Side-chain substitutions in a minibinder against a clostridial PTS EIIB domain

The starting design is a 63-residue minibinder that lays two helices against a PTS EIIB type-3 domain-containing protein from Clostridium. All structures are models, and every effect on binding is an estimate untested by experiment.

Target sequence: MVNILVLCAGGMTSSLFVSKIVSEANKLGYNSTMEILSNKHKEDLDDKAIRFYYGGASLNKVNIKAQEEFYKTVKFVFLAPQVKYAFNDISEALKIYDIPCKVIDSMAFGRMNGKWVIDTLVDCRILAV

Starting binder sequence: SSEMIKYEIELIEMLIDDFIEEAKELPNSEDKEEELEDLEDIFEVIVHLFKELFEAIEEFLNQ

In silico complex, binder last:
Amino acid sequence: MVNILVLCAGGMTSSLFVSKIVSEANKLGYNSTMEILSNKHKEDLDDKAIRFYYGGASLNKVNIKAQEEFYKTVKFVFLAPQVKYAFNDISEALKIYDIPCKVIDSMAFGRMNGKWVIDTLVDCRILAV
Amino acid sequence: SSEMIKYEIELIEMLIDDFIEEAKELPNSEDKEEELEDLEDIFEVIVHLFKELFEAIEEFLNQ
Repeated sequence: MVNILVLCAGGMTSSLFVSKIVSEANKLGYNSTMEILSNKHKEDLDDKAIRFYYGGASLNKVNIKAQEEFYKTVKFVFLAPQVKYAFNDISEALKIYDIPCKVIDSMAFGRMNGKWVIDTLVDCRILAV
Repeated sequence: SSEMIKYEIELIEMLIDDFIEEAKELPNSEDKEEELEDLEDIFEVIVHLFKELFEAIEEFLNQ
């Protein structure tokens, strides 16, 4: 299982954008789904599936530690442009687990370009072409 | 937060500029129906962002 987080402001633009990411991944032959980020997640053993979790940008060292086994499975964290103010704090909290963190391009988010996220994951070698 | 309000506004401004520039090209477009669909898509996102901005302002004022 490849677990990817998309931290956002909430609301309809965030869920719509993540749905565009899932659609683009599935067009390319990935088996991807989306799920709301919560404080309780079950382990998934499907090594070939991708799951995009989306939720608010309240991630910190305390709540990562509270779900440590889940966060050990996270491969990348994206921040929507509305929450880029949290980048430094969130990326520092993620460094302990070697989880890369990046702000989504504002035009990509505004135009609902989910391919930008997929291309980023390929470029960072989280996903194979 | 007040930073979220700032970045919501910046995103709205960017998309409004994008919408206006695409709307100016509509008369010269080779496929006017497709261009209108693109404009509608941009417009829908702008509407959702304004709604999100108002909610962010209310939350800031209620803290």

On the binder's first helix, Glu3, Met4, Tyr7 and Glu8 cover the target's Ala9, Gln82, Lys84 and Tyr85. Leu11, Met14 and Leu15 continue the face toward target residues 106 to 110, and Asp18 and Glu22 form salt bridges with the target's Arg111. On the second helix, Ile42 and Val45 meet the target's Arg111 and Met112, while His48, Leu49 and Glu52 meet its Met12 and Thr13.

1. The mutant carrying E3D, E10R, D18E and V45L shows a large drop in predicted affinity. Originally, binder Glu3 rests on target Tyr85, Glu10 grazes Lys84, Asp18 pairs with Arg111 and Val45 meets Met112. The mutant cannot be placed reliably, so its contacts are unknown. Arginine near Lys84 could be repelled, but no substitution can be singled out.

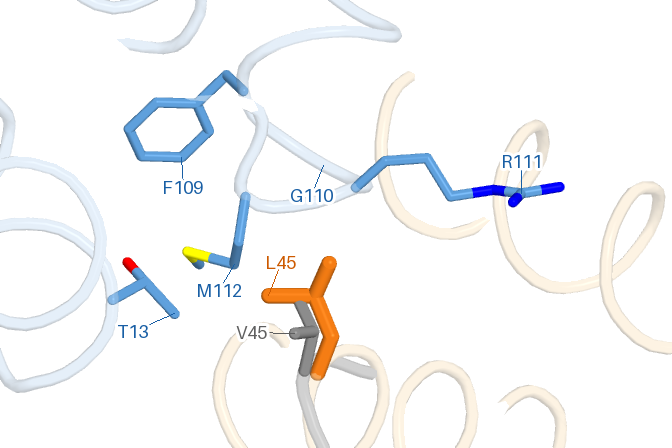
V45L, laid onto the earlier design's pose, near target Gly110 and Met112, with the old side chain gray, the new one orange and target residues blue. Throughout, dashed lines are the polar contacts of just the one model drawn; the text follows the consensus of the predictions, so the two can differ.

2. Here Y7R sharply lowers predicted binding. The binder's Tyr7 lies against target Gln82, Lys84 and Tyr85, and with arginine the model finds no dependable arrangement. A broad aromatic ring probably suits this surface better than a flexible, positively charged side chain beside Lys84.

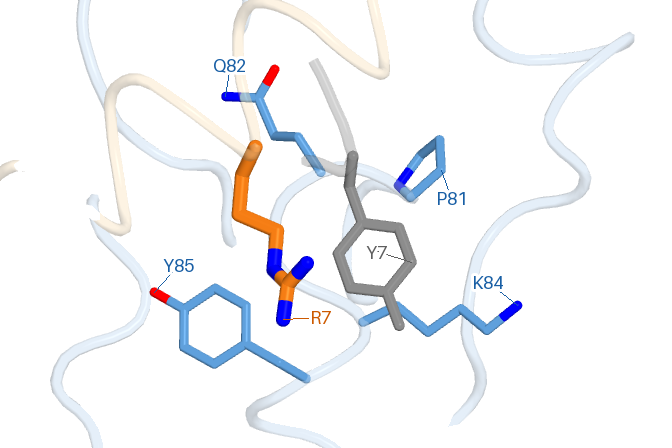
Y7R beside target Gln82, Lys84 and Tyr85.

3. The form with M4K, L11F, H48E and E52R is predicted to perform far worse than the best design so far. Its placement is uncertain. It alters binder Met4 against target Ala9 and Tyr85, Leu11 against Gln82, Ser106 and Phe109, and His48 against Met12. Arg52 also cannot accept hydrogen bonds from the Met12 and Thr13 backbone as Glu52 presumably does.

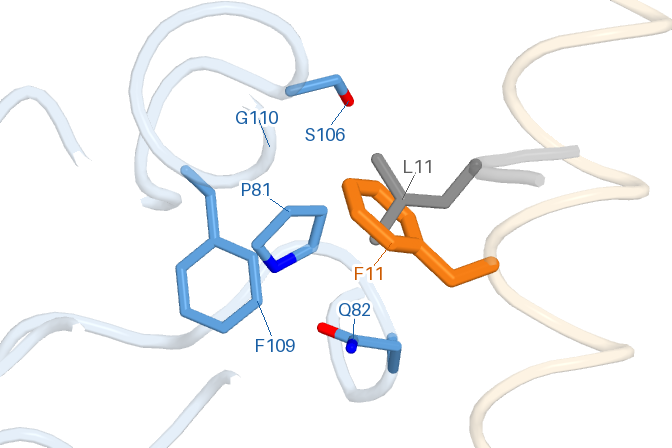
L11F among target Gln82, Ser106 and Phe109.

4. With M14V, V45F, H48A and E52T, the binder is expected to engage the target much less readily. No clear binding mode emerges. Shorter side chains at binder positions 14, 48 and 52 may fall short of target Ser106, Met107, Met12 and Thr13, while Phe45 could crowd Met112. These effects cannot be separated.

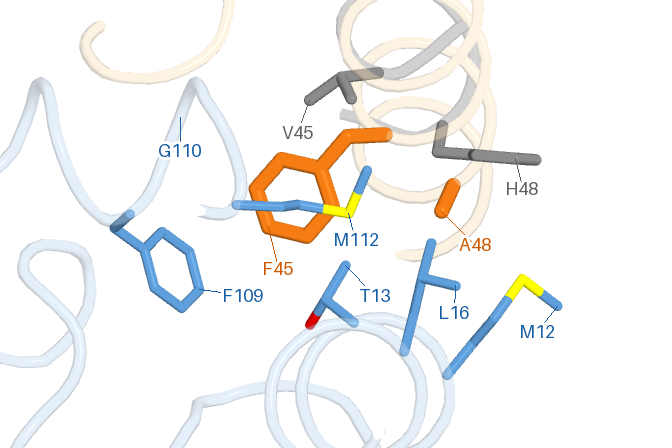
V45F and H48A near target Met12, Thr13 and Met112.

5. For the L49S mutant, computed affinity declines steeply. The binder's Leu49 sits against target Thr13, and the serine form has no well-defined position. A small polar residue plausibly removes nonpolar cover from the threonine and may also loosen the binder's own helical packing.

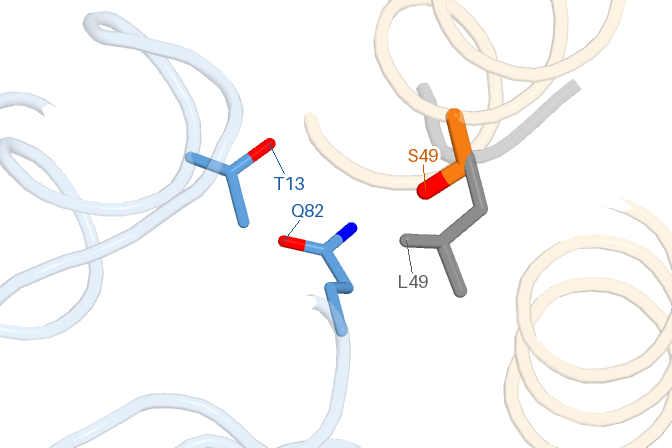
L49S near target Thr13 and Gln82.

6. Mutant L11M registers a large fall in predicted affinity. Binder Leu11 fits among target Gln82, Ser106 and Phe109, whereas the methionine form cannot be positioned with confidence. Because both residues are hydrophobic and similar in size, the site seems to depend on leucine's branched shape.

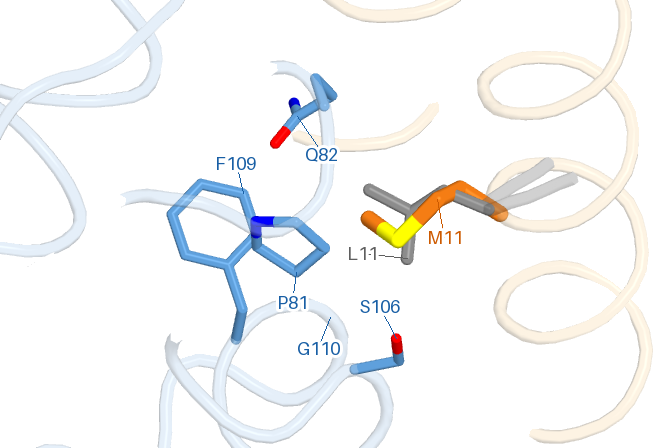
L11M among target Gln82, Ser106 and Phe109.

7. Together, Y7D, E8T, L11N and V45L greatly weaken modeled binding. The complex is left unresolved. Binder positions 7, 8 and 11 all originally contact target Gln82, and each becomes smaller or more polar, while position 45 grows beside Met112. Lost packing around Gln82 is a reasonable, though unisolated, explanation.

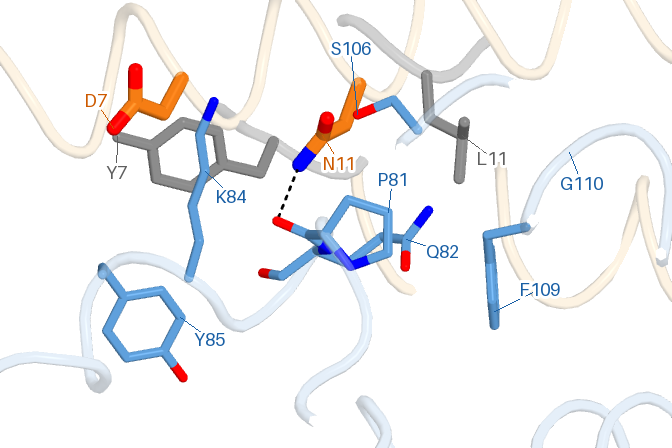
L11N and Y7D around target Gln82, Tyr85 and Phe109.

8. The L11D, D18W, V45N and H48V form falls far below the best design so far in predicted binding. It yields no trustworthy geometry. Polar groups replace the binder's hydrocarbon against target Phe109 and Met112, tryptophan cannot keep Asp18's salt bridge to Arg111, and valine offers less reach toward Met12. Any of these could contribute.

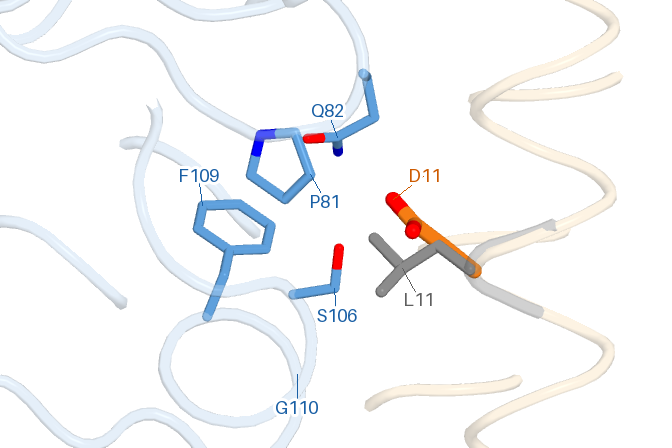
L11D, laid onto the earlier design's pose, near target Gln82, Ser106 and Phe109.

9. Carrying E10Y, L11I, D18S and H48F, the binder is predicted to associate far less readily. Its orientation is undetermined. Isoleucine branches closer to the backbone than leucine and may fit poorly by target Phe109, while serine gives up an acid facing Arg111. The effects of the new rings near Lys84 and Met12 are unknown.

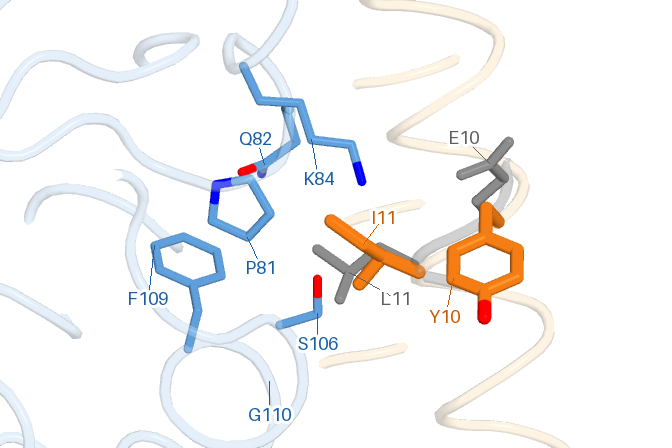
L11I and E10Y, laid onto the earlier design's pose, near target Gln82, Lys84 and Phe109.

10. For S1A, L11F, M14R and E22I combined, expected affinity drops heavily. The model does not settle on a complex. Binder Ser1 only brushes target Tyr85, so likelier causes are added bulk at position 11, charge where Met14 meets Ser106 and Met107, or removal of the acid that Glu22 offers Arg111.

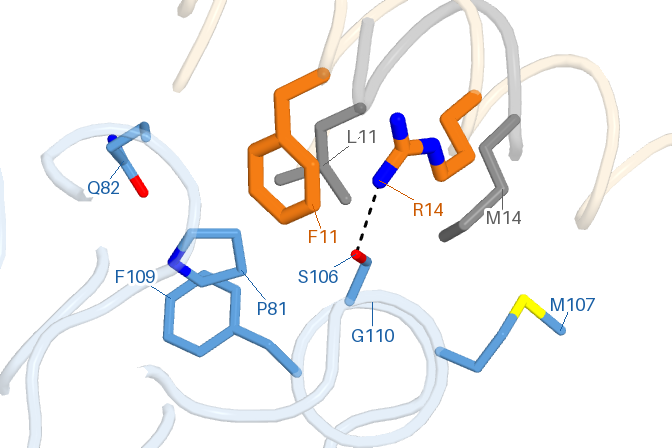
L11F and M14R near target Ser106, Met107 and Phe109.

11. The mutant with M4W, E8N, L11I and E52H shows much lower computed affinity. No reliable contacts can be read. The first three substitutions reshape the binder's face against target Ala9, Gln82 and Tyr85, and histidine is unlikely to reproduce Glu52's hydrogen bonds to Met12 and Thr13.

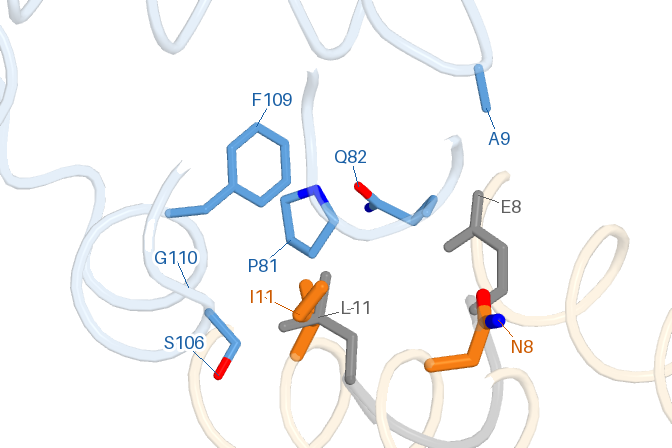
L11I and E8N near target Ala9, Gln82 and Phe109.

12. Here Y7F, E10K, D18M and E22Q markedly reduce predicted binding. Docking is again uncertain. The binder keeps a ring at position 7 but loses the acids that pair with target Arg111 and gains a lysine near Lys84. Poorer charge complementarity is plausible, although the lost tyrosine hydroxyl may also matter.

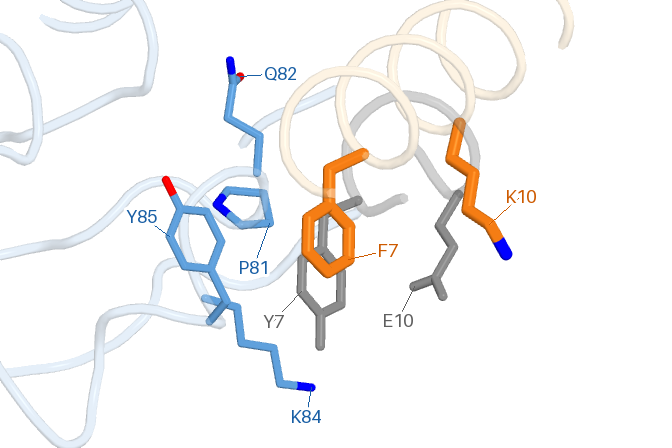
Y7F and E10K near target Gln82, Lys84 and Tyr85.

13. The E8D, E10Q, L11F and E52D form is computed to do far worse than the best design so far. It lacks a convincing placement. Binder Asp8 and Asp52 retain charge but may not reach target Gln82 and Thr13. Phe11 recurs, always with other substitutions, so its share remains unknown.

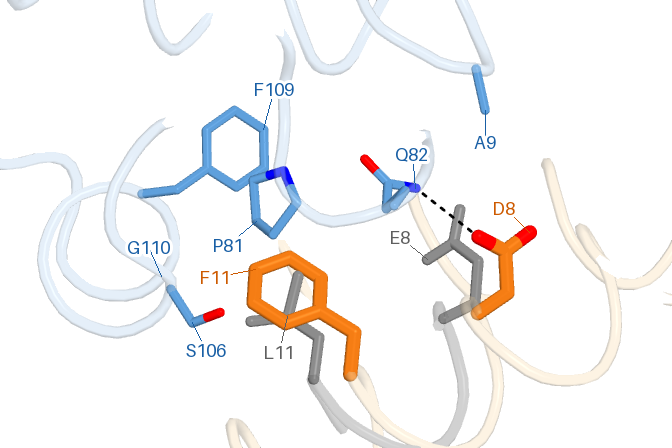
L11F and E8D near target Ala9, Gln82 and Phe109.

14. With E8F, the binder is predicted to bind far more readily, and this mutant becomes the best design so far. Binder Glu8 lies against target Gln82; Phe8 keeps that contact and extends to Ala9, while Glu52 gains contact with Gly11. The gain may reflect added nonpolar packing, removal of a charge with no salt-bridge partner, or both.

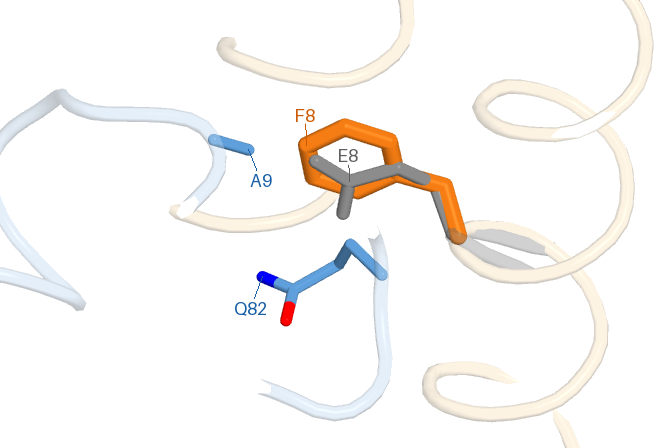
E8F beside target Ala9 and Gln82.

15. For M14Y, added to the Phe8 design, predicted affinity declines substantially. Binder Tyr14 touches target Ser106 and Met107 just as methionine does. Elsewhere, Ile42 loses contact with target Arg111 while Glu22 gains packing against it. The rigid ring may shift the binder, but these contacts do not explain so large a loss.

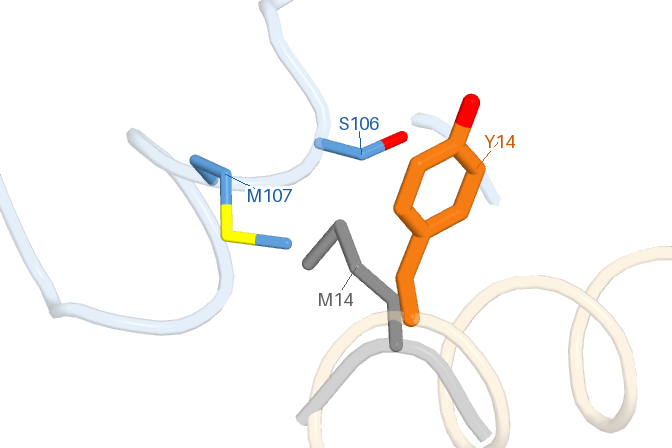
M14Y against target Ser106 and Met107.

16. Mutant V45T, also built on the Phe8 design, shows a large decrease in modeled affinity. Binder Val45 rests against target Met112. Threonine instead lies against Gly110 and hydrogen-bonds to its backbone, while binder Met4 loses contact with Gln82. The new bond apparently does not repay the lost hydrophobic packing.

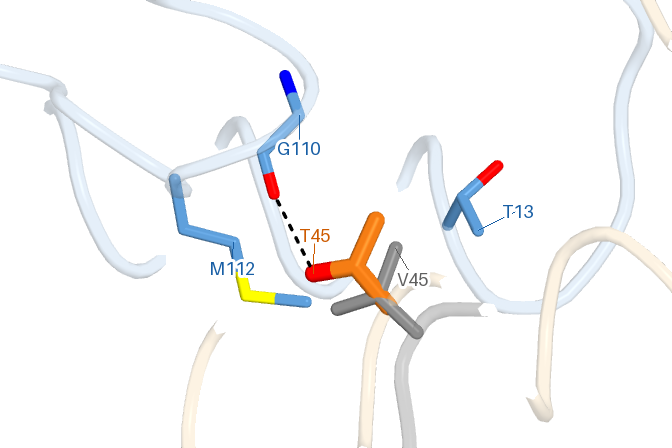
V45T near target Gly110 and Met112.

17. Here F8Q, D18E, H48M and A56M raise predicted binding over the Phe8 design and are carried forward. Binder Gln8 gives up target Ala9 but stays against Gln82 and adds a hydrogen bond to it. Glu18 preserves the Met107 contact and Arg111 salt bridge. Met48 spans Met12 and Thr13, where histidine meets only Met12, and Met56 just reaches Ala9, where alanine makes no lasting contact. The credit cannot be divided, though D18E, also present in mutant 1, is evidently tolerated here.

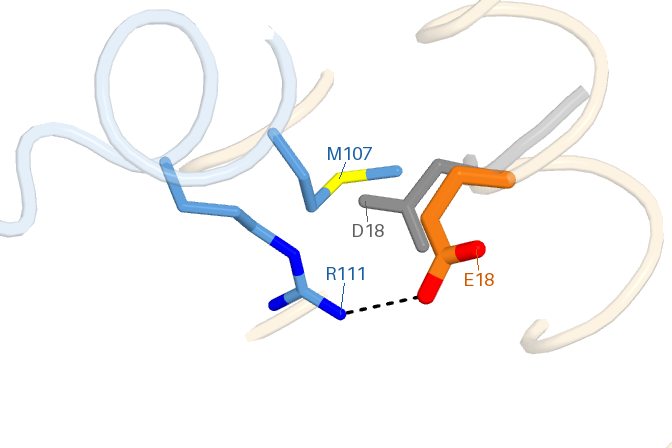
D18E beside target Met107 and Arg111.

Mutant 17 is the best design overall. It differs from the start by E8Q, D18E, H48M and A56M, is predicted to bind far better, and has a confidently modeled interface.

Final binder sequence: SSEMIKYQIELIEMLIDEFIEEAKELPNSEDKEEELEDLEDIFEVIVMLFKELFEMIEEFLNQ

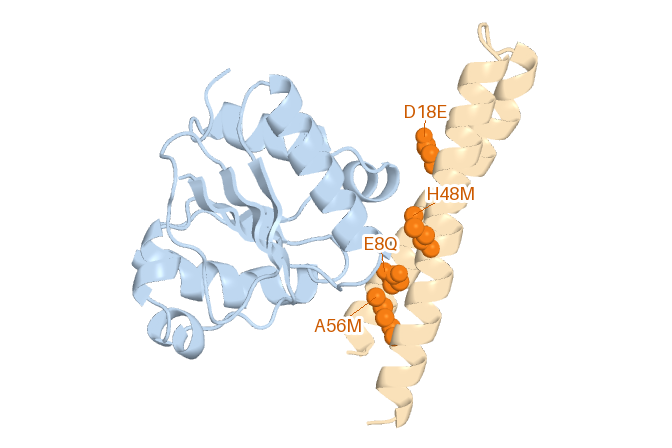
The final complex, with the target pale blue, the binder pale orange and side chains that differ from the start as orange spheres.

The predictions favor a binder that covers the target's Gln82 region with an aromatic residue at position 7 and leucine at 11, which also meets Ser106 and Phe109. Position 8 does best with an uncharged side chain of sufficient reach, either phenylalanine or, in the final combination, glutamine. Methionine at 14, valine at 45 and leucine at 49 supply nonpolar packing against target Met107, Met112 and Thr13, respectively.

The favored design also keeps acids at 18 and 22 for target Arg111, Met48 over Met12 and Thr13, and Glu52 bonded to their backbone, although none of these positions is tested alone. The clearest things to avoid are arginine at 7, methionine at 11, tyrosine at 14 and small polar residues at 45 or 49. In these models, even a similar-sized side chain or an added hydrogen bond can be costly where a nonpolar residue already fits.